The target is the major type 1 subunit fimbrin (pilin) from Pseudomonadota.

Target sequence: MKKLLLSTLVVSSLGLASQFAAAADGTITFNGQVTSNTCTINGGTPDFTVTLPTVAAGTLSASGNTAGRTSFNIALTSCTGSSAHTYFEAGPTTDSAGRLMLTTGSTASNVQIQLLNGSDQTLVKAGFADASQNSLSASISGGSATLTYYAEYYATGAAGAGSANSSVMYTIAYN

Starting minibinder: GEIREYPPPPYPGAKLYYKLEYRDRRGELRAFHLIYVEARRRFRLWEYRDGKYRLLRRLDSEEEAEEVIREVREIARRA

Computed backbone of the complex, before any changes:
């Protein structure tokens, strides 16, 4: 019967559906670890100040200009685990470009703070999701690591002179 | 005091949900920022006062966030 050929195709489709029964159900593997990874941050004083140099507004005369690149470190000691990075958390200064806006009371105009990795000077996108920030890890060796970054002025237009202060909350993330 | 409100811009990883700036009775600049942090699944209310930001509250729902917006508006109006 010609409908037996069509039923054979339907049985073949049911044979594909019986793949759920014959092929056994799929496997989902969950690999995970619960850890007490911690470090002592900056010898127990995790709040710190980075002082940027005073720069002339003329060095920041057009959008995309940068000036005053200054290195800073976060010292990690008494660590558990094998590597760590900084998670720069979203806060009142973080913006959609991943830079830090100035504090509300700052008086400079068209200026932001840009963060970079110390190891390769690639941009860090503060306030983005952890996986999207490009905050690079450092290896923990002998219970210690140093996380190195740069901060710099970034012009969003021709800069106006004034105070240029900012801040960001951070968490040490362990890999 | 003078009140300025800002609509939140969208951006990856976090959202500025609400921002309010005003001057208090002494003329000092004050602000509140309400930020939704996607990684934390939580709103965070920040206060700007005396040149610094301070995290005031962690909120777990839009209902709490809307209530806080009403509260900070009233604080600014009384200033």
């Amino acid at each position: 019967m010609k409908k037996l050929l069509l039923s054979t195709l339907v049985v073949s489709s049911l044979g594909l559906a019986s793949q759920f029964a014959a092929a056994a159900d799929g496997t989902i593997t969950f690999n995970g670890q619960v850890t007490s990874n911690t470090c002592t941050i900056n010898g127990g004083t995790p709040d710190f100040t980075v002082t940027l140099p005073t720069v002339a507004a003329g060095t920041l005369s057009a959008s995309g200009n940068t000036a005053g690149r200054t290195s800073f470190n976060i010292a990690l000691t008494s660590c558990t685990g094998s590597s760590a990075h900084t998670y720069f958390e979203a806060g009142p200064t973080t913006d959609s470009a991943g830079r830090l806006m100035l504090t509300t009371g700052s008086t400079a105009s068209n200026v932001q703070i840009q963060l970079l990795n110390g190891s390769d000077q690639t941009l860090v996108k503060a306030g983005f999701a952890d996986a999207s920030q490009n905050s690079l890890s450092a290896s923990i060796s002998g219970g210690s690591a140093t996380l190195t970054y740069y901060a710099e002025y970034y012009a969003t237009g021709a800069a106006g002179a004034g105070s240029a202060n900012s801040s960001v909350m951070y968490t040490i993330a362990y890999n | 005091g003078e009140i300025r409100e800002y609509p939140p811009p969208p951006y990856p990883g976090a959202k500025l949900y609400y921002k309010l700036e005003y001057r208090d009775r002494r003329g000092e600049l004050r602000a509140f920022h309400l930020i939704y942090v996607e990684a934390r699944r939580r709103f965070r209310l920040w206060e700007y006062r005396d040149g610094k930001y301070r995290l005031l509250r962690r909120l777990d729902s839009e209902e709490e966030a809307e209530e806080v917006i009403r509260e900070v508006r009233e604080i600014a109006r009384r200033a």

All structures and binding effects here are computed predictions, not measurements.

## Candidate 1

What does L29A+H33R+A39P do to the starting binder?

Prediction: Predicted affinity is much lower, so the start remains the incumbent. Binder L29 rests against target T104, H33 against target P92, and A39 grazes target Y87. After the swaps, no reliable binding pose emerges. Lost packing, added charge or a stiffer loop could each contribute.

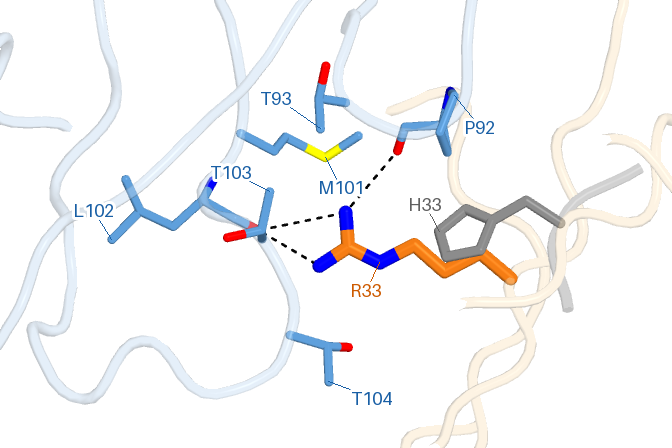
H33R near target P92, T93 and T104, with the old side chain gray, the new one orange and target residues blue. Throughout, dashed lines are the polar contacts of just the one model drawn; a bond that most other predictions lack is treated as absent in the text.

## Candidate 2

How does Y48W fare on binder strand 5?

Prediction: The swap is predicted to weaken binding and is dropped. Tryptophan lies against target T103 and T104 but loses tyrosine's hydrogen bond to the target G105 backbone, a possible cause. Binder P12 also leaves target F128, and new contacts from binder A31 and H33 apparently do not compensate.

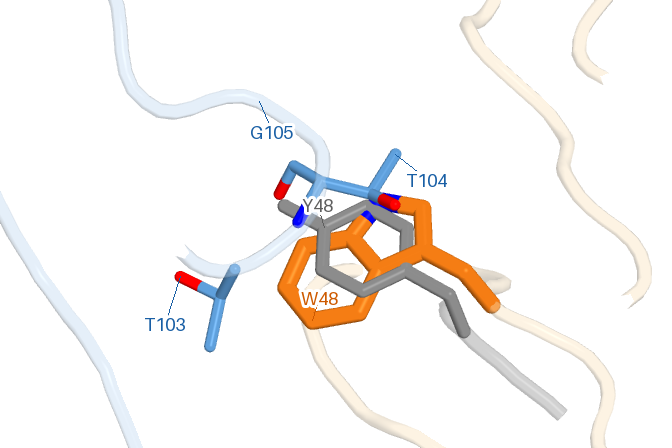
Y48W beside target T103, T104 and G105.

## Candidate 3

What follows from R40Y, in a binder loop?

Prediction: It is predicted to be strongly deleterious and is discarded. Arginine forms a salt bridge with target E89, which neutral tyrosine cannot do. The variant has no dependable pose, suggesting that this charge pair helps anchor the binder.

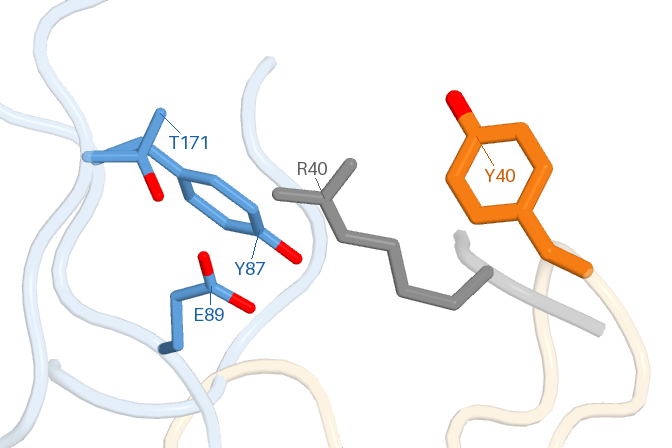
R40Y overlaid on the earlier pose, near target Y87, E89 and T171.

## Candidate 4

What is the effect of L29F+Y48H+Y53L?

Prediction: Predicted affinity falls sharply, and the incumbent stays. All three original residues touch target T104, and the tyrosines hydrogen-bond to the target backbone, Y48 at G105 and Y53 at T104. The variant cannot be placed with confidence. Removing both hydroxyls may matter, though no swap is isolated.

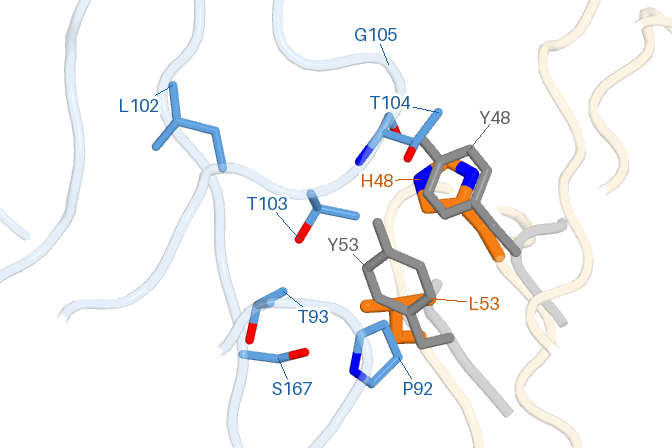
Y53L and Y48H near target P92, T93 and T103 to G105.

## Candidate 5

How does P10D+Y11L+P12A, on strand 2 and the following loop, compare?

Prediction: The set is predicted to strengthen binding and becomes the incumbent. Binder D10 and A12 gain backbone-to-backbone hydrogen bonds with target S96 and T94, respectively. A12 keeps the contact with target F128 and adds G127, while L11 only brushes the surface where tyrosine lay against target D95 and S96. Proline lacks a backbone NH, so replacing it plausibly allows this pairing, but the three swaps share the credit.

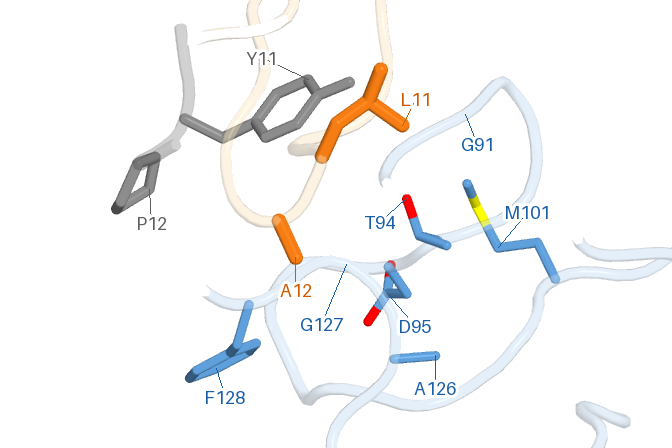
P12A and Y11L near target T94, D95, G127 and F128, with the old binder overlaid on the new pose.

## Candidate 6

What happens with A14I+E21R+Y48F?

Prediction: Binding is predicted to be far weaker, and the swaps are dropped. In the incumbent, A14 skims target A90, E21 hydrogen-bonds to target T104, and Y48 to the target G105 backbone. No convincing pose remains. Added bulk, a reversed charge and a missing hydroxyl are all possible causes.

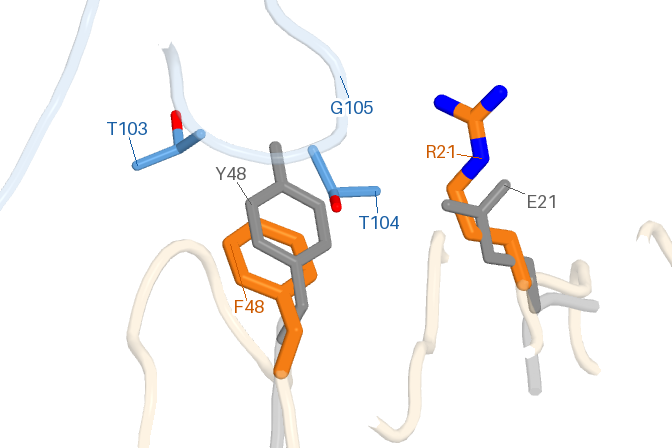
Y48F and E21R beside target T103, T104 and G105.

## Candidate 7

What does E67R do in the binder's helix?

Prediction: The swap is predicted to be neutral and is not kept. Neither side chain holds a contact with the target, which probably explains why reversing the charge matters little.

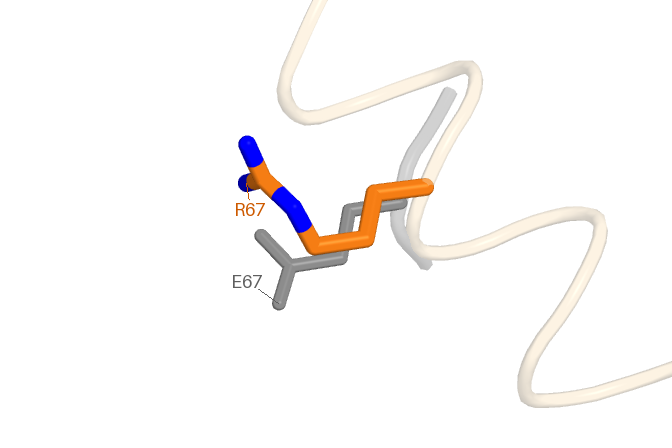
E67R, with no target residue close enough to show.

## Candidate 8

How does E21Q fare on strand 3?

Prediction: Predicted affinity is essentially unchanged, so E21 stays. Glutamine preserves the hydrogen bond to target T104, suggesting that this contact needs no negative charge.

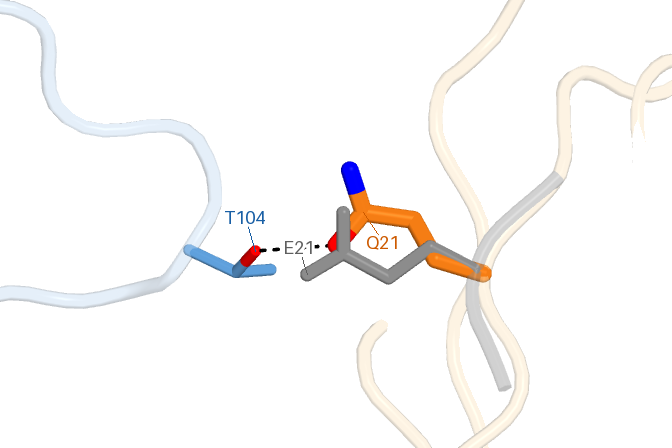
E21Q beside target T104.

## Candidate 9

What is the effect of R40H?

Prediction: It is predicted to be deleterious, and arginine stays. The salt bridge to target E89 gives way to glancing contact with target Y87 and E89. Histidine is shorter and mostly uncharged at neutral pH, so, as with tyrosine, the missing charge pair is a likely cause.

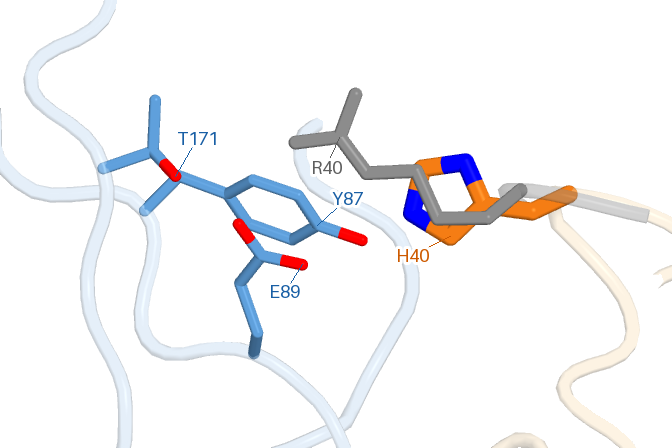
R40H near target Y87, E89 and T171.

## Candidate 10

How does D10K+A12T+Y48H compare?

Prediction: Predicted affinity is far lower, and the incumbent holds. The swaps alter both binder residues that pair with the target backbone at S96 and T94, and remove the tyrosine that bonds to target G105. With no trustworthy pose, the loss cannot be traced to one position.

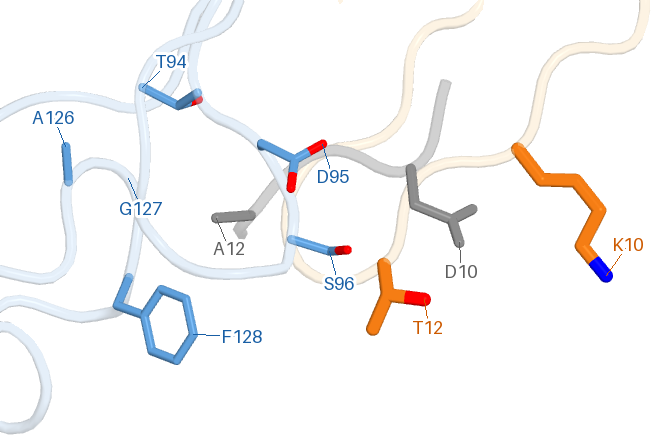
A12T and D10K overlaid on the earlier pose, near target T94, S96 and F128.

## Candidate 11

What follows from L11Y+E21V+W46F?

Prediction: The combination is predicted to weaken binding and is set aside. Binder Y11 settles against target S96, V21 touches target T104 without glutamate's hydrogen bond, and F46 keeps tryptophan's contacts with target P92 and M169 while adding G91. Binder H33 and Y53 gain hydrogen bonds to target T104, but D10 and A12 lose their backbone pairing, which may outweigh those gains.

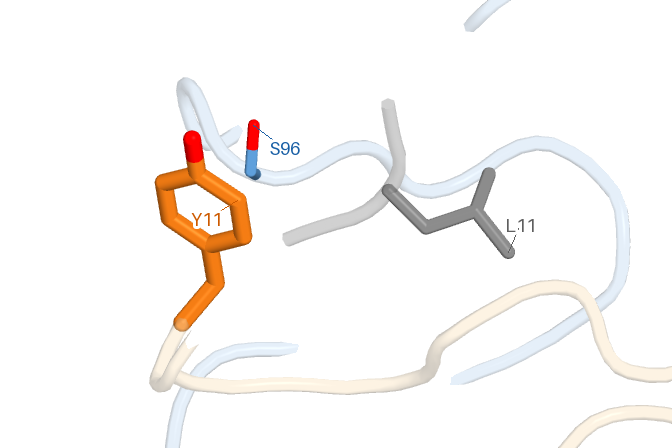
L11Y beside target S96, with the old binder overlaid on the new pose.

## Candidate 12

What does P9A do on strand 2?

Prediction: The swap is predicted to be beneficial and joins the incumbent. Alanine gives up proline's contact with target M101, and binder D10 loses its backbone bond to target S96. These contacts do not explain the gain, though they suggest that the S96 bond is dispensable.

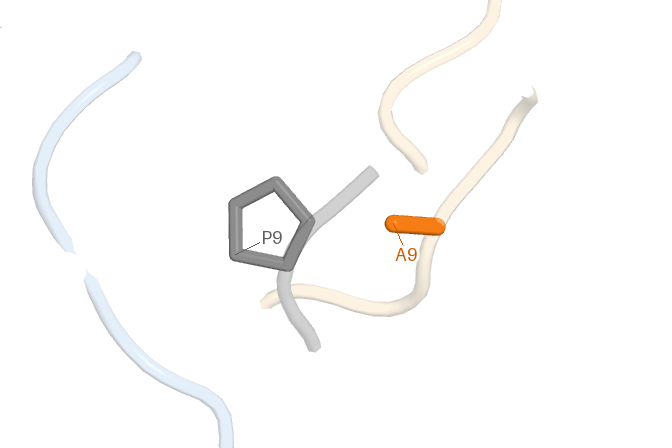
P9A with the old binder overlaid on the new pose and no target residue close enough to show.

## Candidate 13

How does Y22F+E28R+L56V fare?

Prediction: Predicted binding is about the same, and none of the swaps is kept. These positions, on strands 3, 4 and 6, make no lasting target contact before or after.

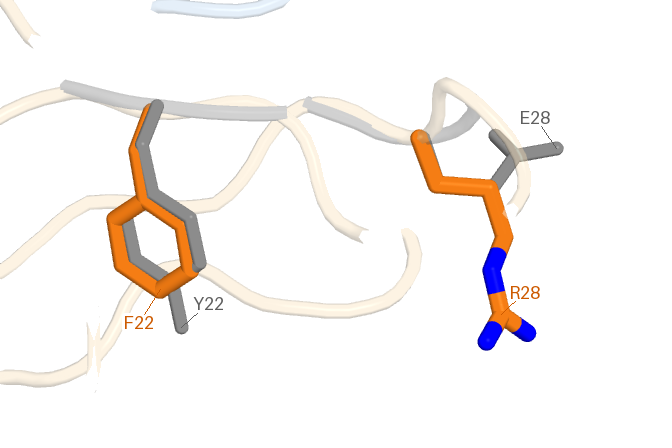
Y22F and E28R, with no target residue close enough to show.

## Candidate 14

What about Y22F alone?

Prediction: It is predicted to be neutral, and tyrosine stays. Neither ring engages the target, so the hydroxyl seems to add little to binding.

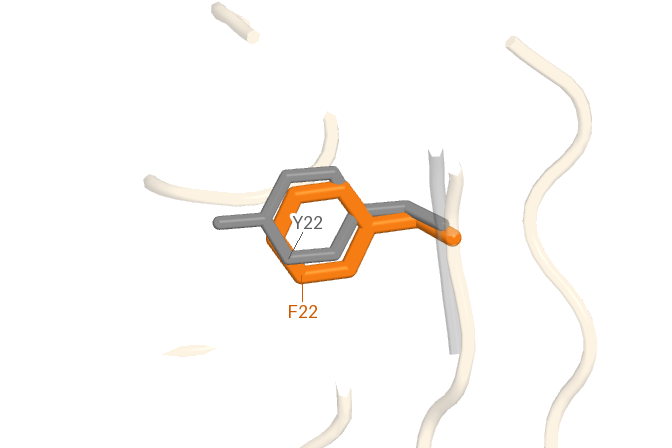
Y22F, with no target residue within drawing range.

## Candidate 15

What happens with A12P+Y48F+Y53I?

Prediction: The set is predicted to weaken binding greatly and is dropped. Binder P12 touches target S96 and F128 but loses the backbone bond to T94. Binder F48 still lies against target T103 and T104, and I53 against P92 and T103, but their hydrogen bonds to the target G105 and T104 backbone vanish. Nonpolar contact apparently cannot replace these bonds, though their separate contributions are unknown.

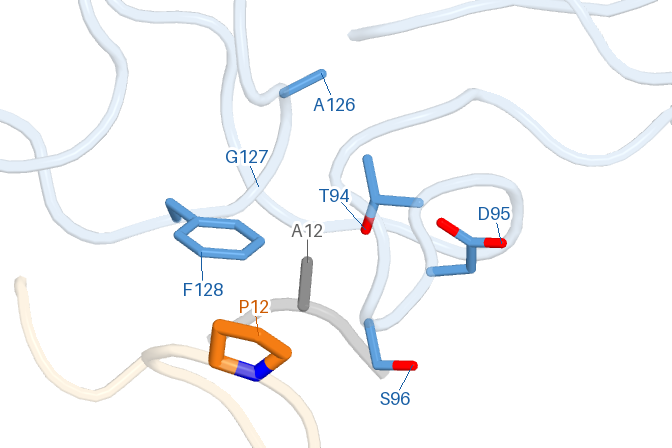
A12P near target T94, S96, G127 and F128.

## Candidate 16

What does L56V do alone?

Prediction: Predicted affinity hardly moves, so leucine stays. Neither residue makes a sustained target contact, consistent with a position outside the interface.

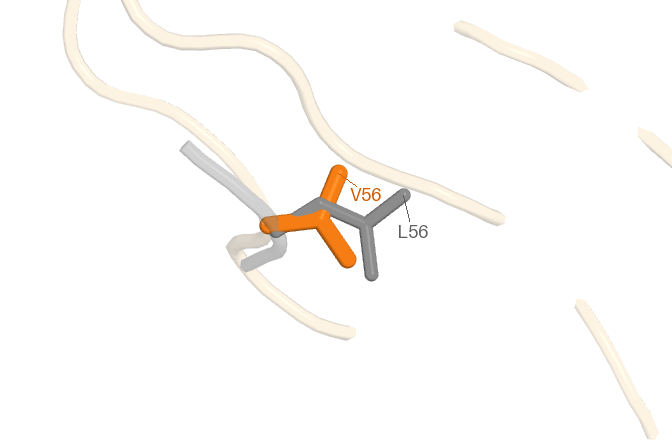
L56V, with no target residue close enough to show.

## The resulting design

The best design is candidate 12, which carries P9A+P10D+Y11L+P12A. Its predicted affinity is far higher than the start's, and its interface is modelled with confidence.

Final sequence: GEIREYPPADLAGAKLYYKLEYRDRRGELRAFHLIYVEARRRFRLWEYRDGKYRLLRRLDSEEEAEEVIREVREIARRA

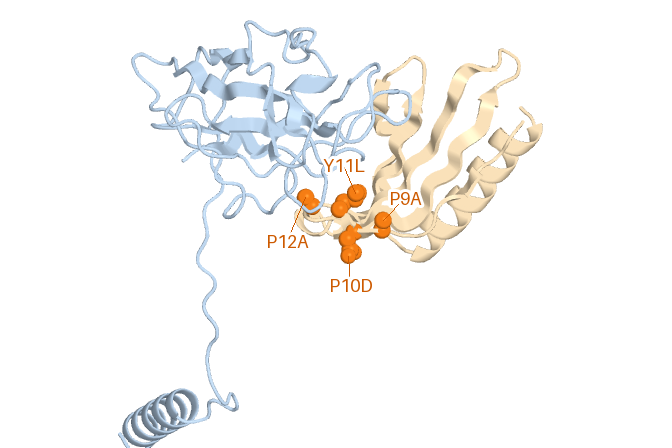
The whole final complex, with the target pale blue, the binder pale orange and side chains that differ from the start as orange spheres.

## What this target wants

The predictions favor a binder sheet laid across the target's loops. Target E89 calls for long, positive side chains, here binder R40 and R44. Avoid tyrosine or histidine at 40.

Target G91, P92 and M169 are covered by aromatic and aliphatic side chains from binder H33, I35, W46 and L55, although none is tested alone.

Around target T103 to G105, the predictions favor binder Y48 and Y53, whose rings pack while their hydroxyls can bond to the backbone. Every candidate replacing either has lower predicted affinity, though only Y48W is isolated. Binder L29 packs against target T104, and either glutamate or glutamine at 21 supplies a hydrogen bond to it.

At binder positions 9 to 12, the predictions favor the proline-free stretch, with small A12 bonding to the target T94 backbone and lying against G127 and F128. Avoid restoring those prolines, and expect little from swaps like those at binder positions 22, 28, 56 and 67, which lack stable target contacts.